# Reading a nanobody interface with ribonuclease VapC

The starting design is a 116-residue nanobody that sits against a largely helical face of ribonuclease VapC from a Dehalococcoidia bacterium.

Target: MIVVDTNVFVYALVGASELRGNSLSVLHSSEGIVVPGSFRAEFTSALWQYIQRQELTLGQCVNIMRYVNEIIDREVGVGTLWERALQLAVSADHPPYDAIFAALAEREGTRVVTYDQRFRLAFPDLTVSPTEFLAR

Starting design: EVQLVESGGGQVETGGSLRLSCQASGSTSGIIAMAWFRQRPGKEREFVATIISTIGLITYGSSVKGRFTISRDNAKSTVYLQMNSLKPEDTAVYYCYALANGRRSWGQGTQVTVSS

Backbone model:
Amino acid sequence: MIVVDTNVFVYALVGASELRGNSLSVLHSSEGIVVPGSFRAEFTSALWQYIQRQELTLGQCVNIMRYVNEIIDREVGVGTLWERALQLAVSADHPPYDAIFAALAEREGTRVVTYDQRFRLAFPDLTVSPTEFLAR
Amino acid sequence: EVQLVESGGGQVETGGSLRLSCQASGSTSGIIAMAWFRQRPGKEREFVATIISTIGLITYGSSVKGRFTISRDNAKSTVYLQMNSLKPEDTAVYYCYALANGRRSWGQGTQVTVSS
């Protein structure tokens, strides 16, 4: 199992991106995917921004959402993560939204795959870049 | 439930070509993506290529981009991997993968051996 940050899904599936190939390689890896419930809101917000900019249609986004729903193996409720996430956020002096993903990775004995360098610097033992993940 | 059977593996010289096939059977109407993975000797299983039909997306692992082509027979639940410009590093067991009805399914694998 791996935890996958929202930015990986965005680069894999939404808009043009030079990072698409590596991002899809993460999503289609042999590892199962677990996300916190907060992922749903974050990803929906990203899709809405693309619709607002007229870069994607609602129909295209619904198809993307259905694909995402199929590739996620498990989702963990934020209410089970939020106390530990706050402790991690305080300890690392880092925003709690990312700390929710970190708390999930800690619980699962795994890492968050993320492009966010500040997140990785704050939680080096709980995160990995897509490039480092794929080199394994 | 989806069952996957690979075929087309074998031995080929460096610079040669092979075409792998993967036939899906069972509950194939629920398939949203098909992919190829490989396991090289002493390595973890790694991503090769995928077709995500529901969003019209095709992509490749960096080590095979430009040399391998994934395609699908629209009349059948069959996916192909055309492998060109083969190198000894491409020697591996190649596995077919399908994402269907919220489940990951794997084939038994087919051996590809590229001799120098």

All structures and outcomes here are a model's predictions, plausible but untested by experiment. Numbering is sequential along each chain, not by antibody convention.

The binder's CDR2 loop spans the target helices carrying Leu24, His28 and Tyr67, with framework residues Phe37 and Phe47 alongside. CDR1 touches target Tyr67 and Glu70, while CDR3 meets target Glu70, Ile71 and Asp73. Each mutant is made from, and compared with, the best binder so far, called the working design.

## The CDR2 and CDR3 footholds

The leucine 57 to glycine mutant is predicted to be a worse binder than the working design. In CDR2, Leu57 rests against target Arg20 and Leu24, whereas glycine keeps no stable contact. Small shifts occur elsewhere, but lost nonpolar packing is the likely cost.

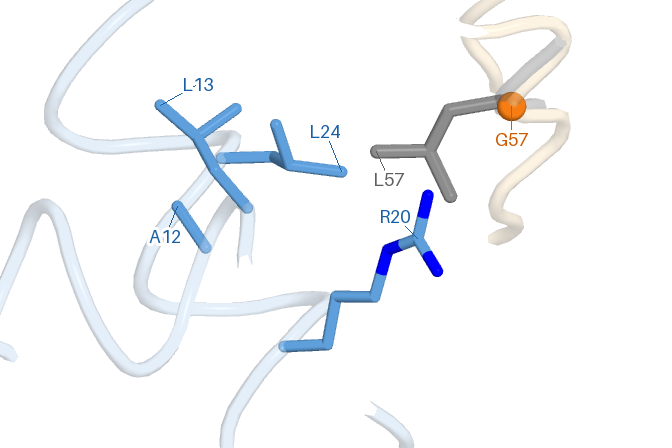
Leucine 57 to glycine, with the old side chain gray, the new residue orange, and target residues, including Arg20 and Leu24, blue. Here and below, any dashes link polar atoms that lie close in one sampled model; some don't hold up in repeat predictions, and the text doesn't count them.

Pairing asparagine 101 to alanine with arginine 104 to tyrosine is computed to be unfavorable. In CDR3, Asn101 only grazes target Glu70, but Arg104 forms a salt bridge with target Asp73 and a hydrogen bond to the backbone of target Ile71. The mutant cannot be placed reliably, and the two effects cannot be separated.

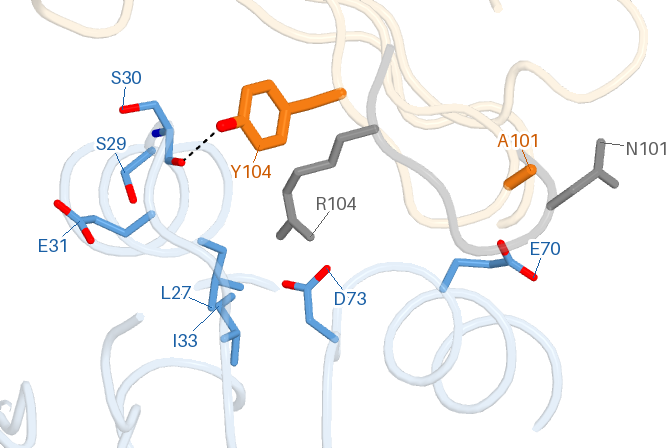
Asparagine 101 to alanine and arginine 104 to tyrosine, near target Glu70 and Asp73.

With arginine 104 to glutamine, predicted binding suffers. Glutamine can donate hydrogen bonds but has no charge to pair with target Asp73. Its placement is uncertain, though the result suggests that polarity alone is insufficient.

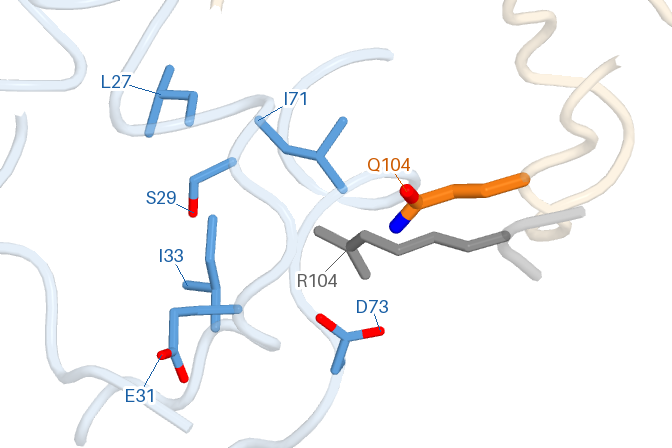
Arginine 104 to glutamine, near target Ile71 and Asp73.

With isoleucine 52 to alanine and leucine 99 to glutamate installed, the nanobody is expected to prove a far inferior binder. Ile52 in CDR2 lies against target His28 and Tyr67, and Leu99 in CDR3 against target Glu70 and Ile71. No dependable arrangement emerges for the mutant. Lost packing, repulsion from target Glu70, or both could be responsible.

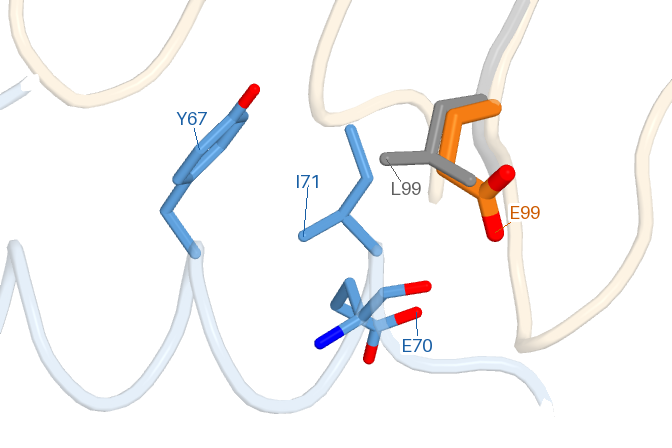
Leucine 99 to glutamate, laid onto the earlier design's pose, beside target Tyr67, Glu70 and Ile71.

The mutant combining alanine 100 to serine and arginine 104 to serine is modelled as a worse binder. Binder Ala100 only brushes target Glu70, so losing the salt bridge to target Asp73 seems the likelier cause. Paired mutations and an uncertain structure leave that open.

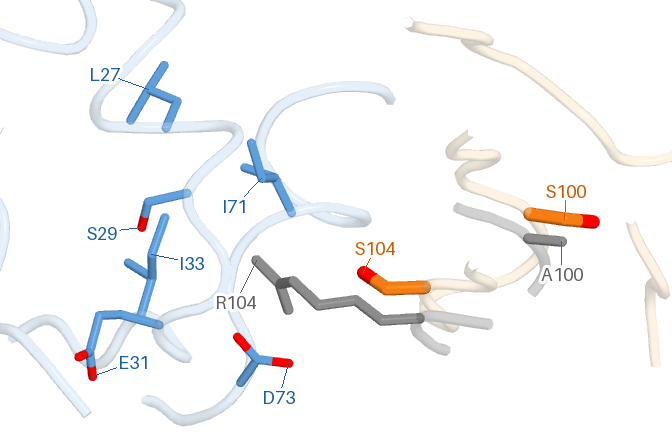
Alanine 100 to serine and arginine 104 to serine, near target Ile71 and Asp73.

## Around target Glu70 and Asp73

Isoleucine 32 to valine together with glycine 102 to arginine is predicted to be favorable. In CDR1, the smaller valine keeps contact with target Glu70 but loses target Tyr67. In CDR3, Arg102 retains glycine's backbone hydrogen bond to target Glu70, now also lies against that residue, and bonds to the backbone of target Asn69. These additions may explain the gain, although neither mutation is tested alone. Both enter the working design.

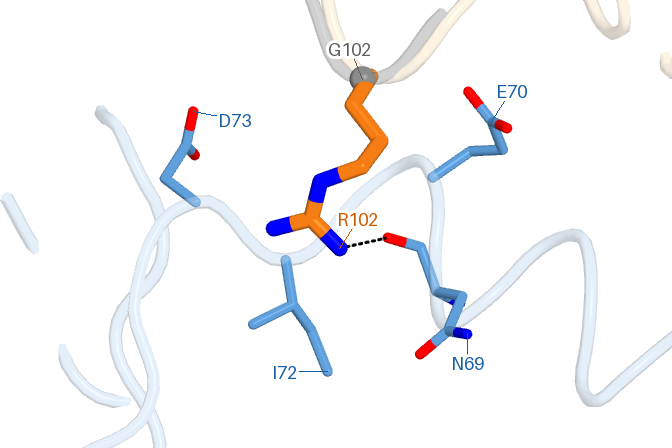
Glycine 102 to arginine, beside target Asn69 and Glu70.

As for arginine 104 to asparagine, computed binding suffers greatly. The model cannot settle on a placement, but a short, neutral amide presumably cannot replace arginine's links to target Ile71 and Asp73.

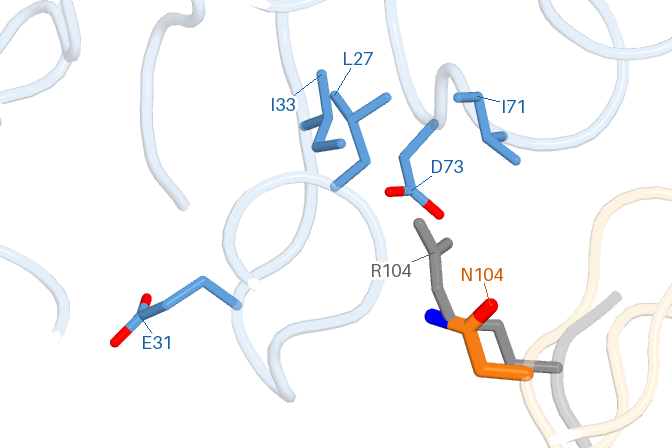
Arginine 104 to asparagine, near target Ile71 and Asp73.

## The helical face and the Asp73 loop of the target

Carrying threonine 59 to methionine, the nanobody is expected to be an inferior binder. Thr59 in CDR2 touches target Leu24, and the longer methionine reaches target Arg20 as well. The contacts do not explain the decline.

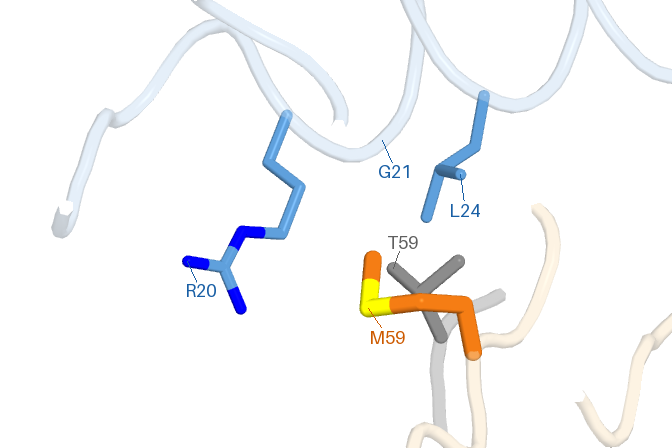
Threonine 59 to methionine, beside target Arg20 and Leu24.

The mutant with isoleucine 52 to phenylalanine and tyrosine 97 to arginine is predicted to bind far worse. In the working design, Ile52 rests on target Tyr67, and Tyr97 in CDR3 hardly reaches target His28. A bulky ring might crowd the interface, or the new charge might be poorly accommodated, but there is no trustworthy structure to decide.

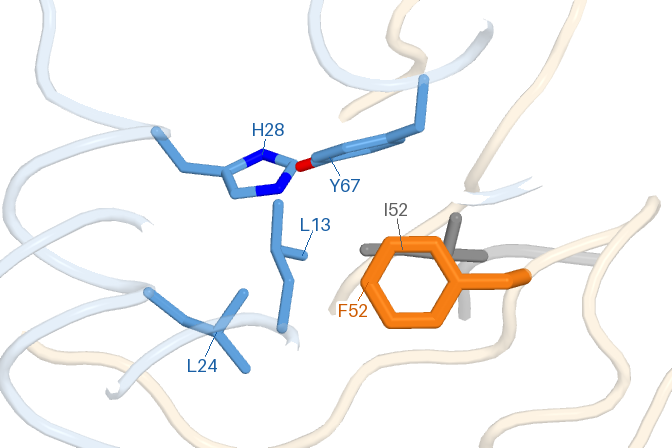
Isoleucine 52 to phenylalanine, near target His28 and Tyr67.

Arginine 104 to tyrosine, now on its own, is computed to be strongly unfavorable. The mutant's position is unresolved, but an uncharged aromatic ring cannot form the salt bridge to target Asp73, which probably contributes.

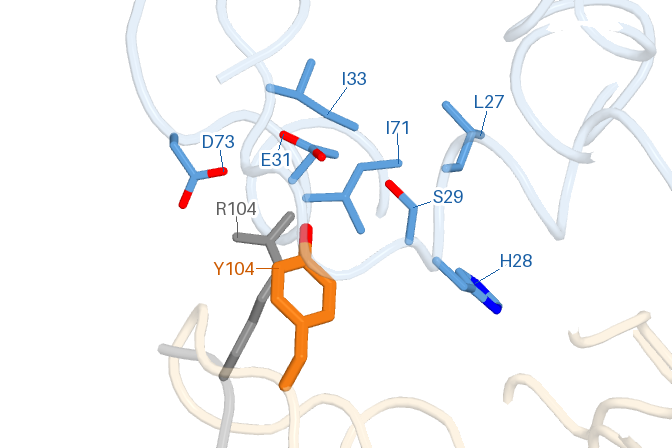
Arginine 104 to tyrosine, near target His28, Ile71 and Asp73.

With arginine 104 to lysine, predicted binding is essentially unaffected. Lysine keeps the salt bridge to target Asp73, while its hydrogen bond goes to the target backbone at Glu31 instead of Ile71. Set beside the neutral replacements, this points to positive charge as the important property. The working design retains arginine.

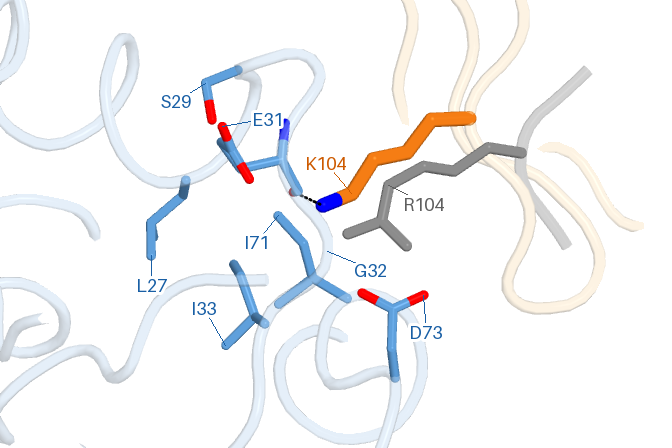
Arginine 104 to lysine, near target Glu31, Ile71 and Asp73.

With threonine 59 to isoleucine in place, the model expects an inferior binder. Like methionine, isoleucine touches both Arg20 and Leu24 on the target, so extra contact again brings no benefit. Both replacements are larger and lack a hydroxyl, suggesting that a small polar residue suits this site.

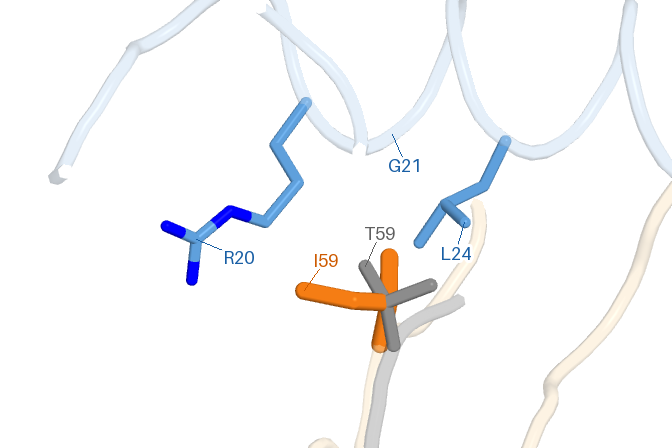
Threonine 59 to isoleucine, beside target Arg20 and Leu24.

## Target Tyr67 and its neighbors

The mutant joining serine 53 to isoleucine and threonine 54 to leucine is predicted to be a better binder. In CDR2, position 53 makes no lasting contact before or after. Binder Thr54 only skims target Asn63 and Tyr67, whereas Leu54 settles against target Arg66 and Tyr67. Elsewhere, binder Trp106 gains contact with target Ser30, and binder Leu99 loses target Tyr67. Leucine's nonpolar packing plausibly helps, but the result belongs to the pair, and both are carried forward.

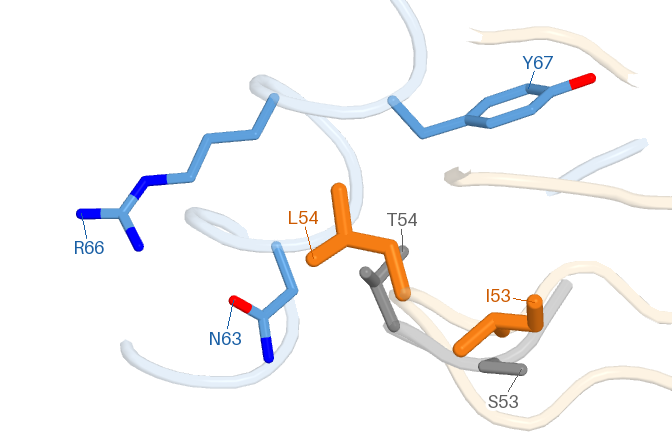
Serine 53 to isoleucine and threonine 54 to leucine, near target Asn63, Arg66 and Tyr67.

Asparagine 101 to arginine has no appreciable computed effect. Either residue hydrogen-bonds to target Glu70 through its own backbone, which may explain why the side chain matters little. The working design keeps Asn101.

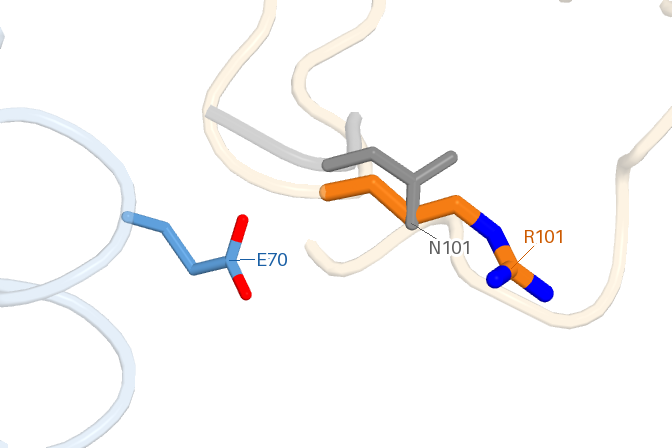
Asparagine 101 to arginine, beside target Glu70.

On changing alanine 33 to glutamate, predicted binding improves greatly. In CDR1, alanine scarcely reaches target His28 and Tyr67. Glutamate lies against both and hydrogen-bonds to each, although binder Trp106 loses its contact with target Ser30. A carboxylate can accept hydrogen bonds from a histidine ring and a tyrosine hydroxyl, so bridging the two probably explains the gain. Glu33 joins the working design.

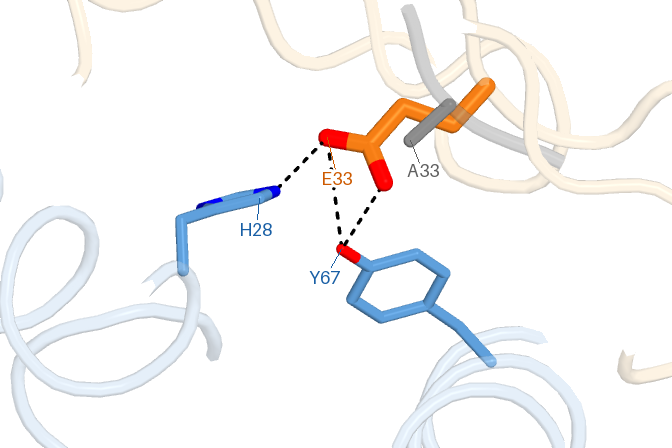
Alanine 33 to glutamate, beside target His28 and Tyr67.

With asparagine 101 to glutamine and arginine 104 to lysine installed, the nanobody is expected to be a roughly equivalent binder. Its Gln101 preserves the backbone hydrogen bond to target Glu70. Its Lys104 loses the bond to target Ile71 but keeps the salt bridge to target Asp73, which apparently suffices. Neither mutation is adopted.

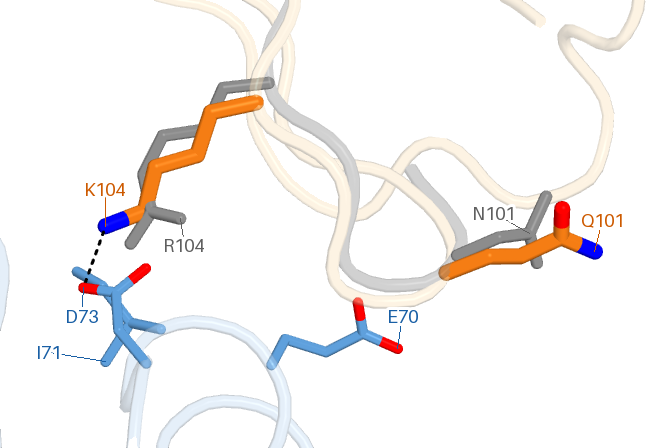
Asparagine 101 to glutamine and arginine 104 to lysine, near target Glu70, Ile71 and Asp73.

## The whole interface

The best design overall carries Val32, Glu33, Ile53, Leu54 and Arg102. It is predicted to bind far better than the starting design, and its interface is modelled with confidence.

Final design: EVQLVESGGGQVETGGSLRLSCQASGSTSGIVEMAWFRQRPGKEREFVATIIILIGLITYGSSVKGRFTISRDNAKSTVYLQMNSLKPEDTAVYYCYALANRRRSWGQGTQVTVSS

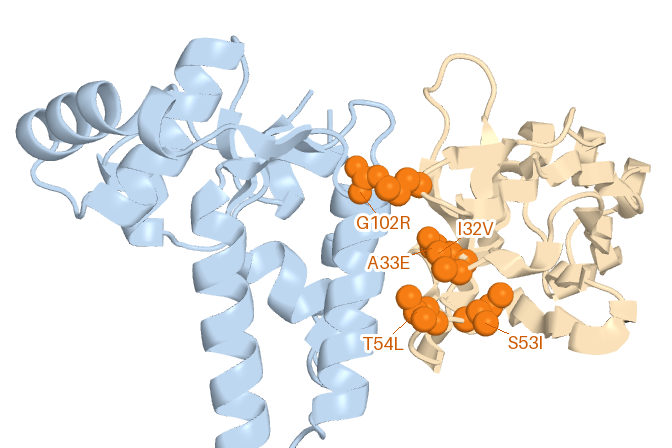
The final complex, with the target pale blue, the binder pale orange, and side chains that differ from the start as orange spheres.

The predictions favor a binder with glutamate at 33, bonding to target His28 and Tyr67, and arginine or lysine at 104, pairing with target Asp73. They also favor keeping binder Leu57 against the helix bearing target Arg20. Evidence from paired mutations supports aliphatic side chains at binder positions 52 and 54 against target Tyr67 and at 99 against target Glu70, plus arginine at 102 reaching the backbone of target Asn69. Binder position 101 works through its backbone and tolerates arginine or glutamine.

The predictions argue against a neutral residue at binder position 104, glycine at 57, and larger nonpolar side chains at 59. They also strongly disfavor combining alanine at 52 with glutamate at 99, or phenylalanine at 52 with arginine at 97.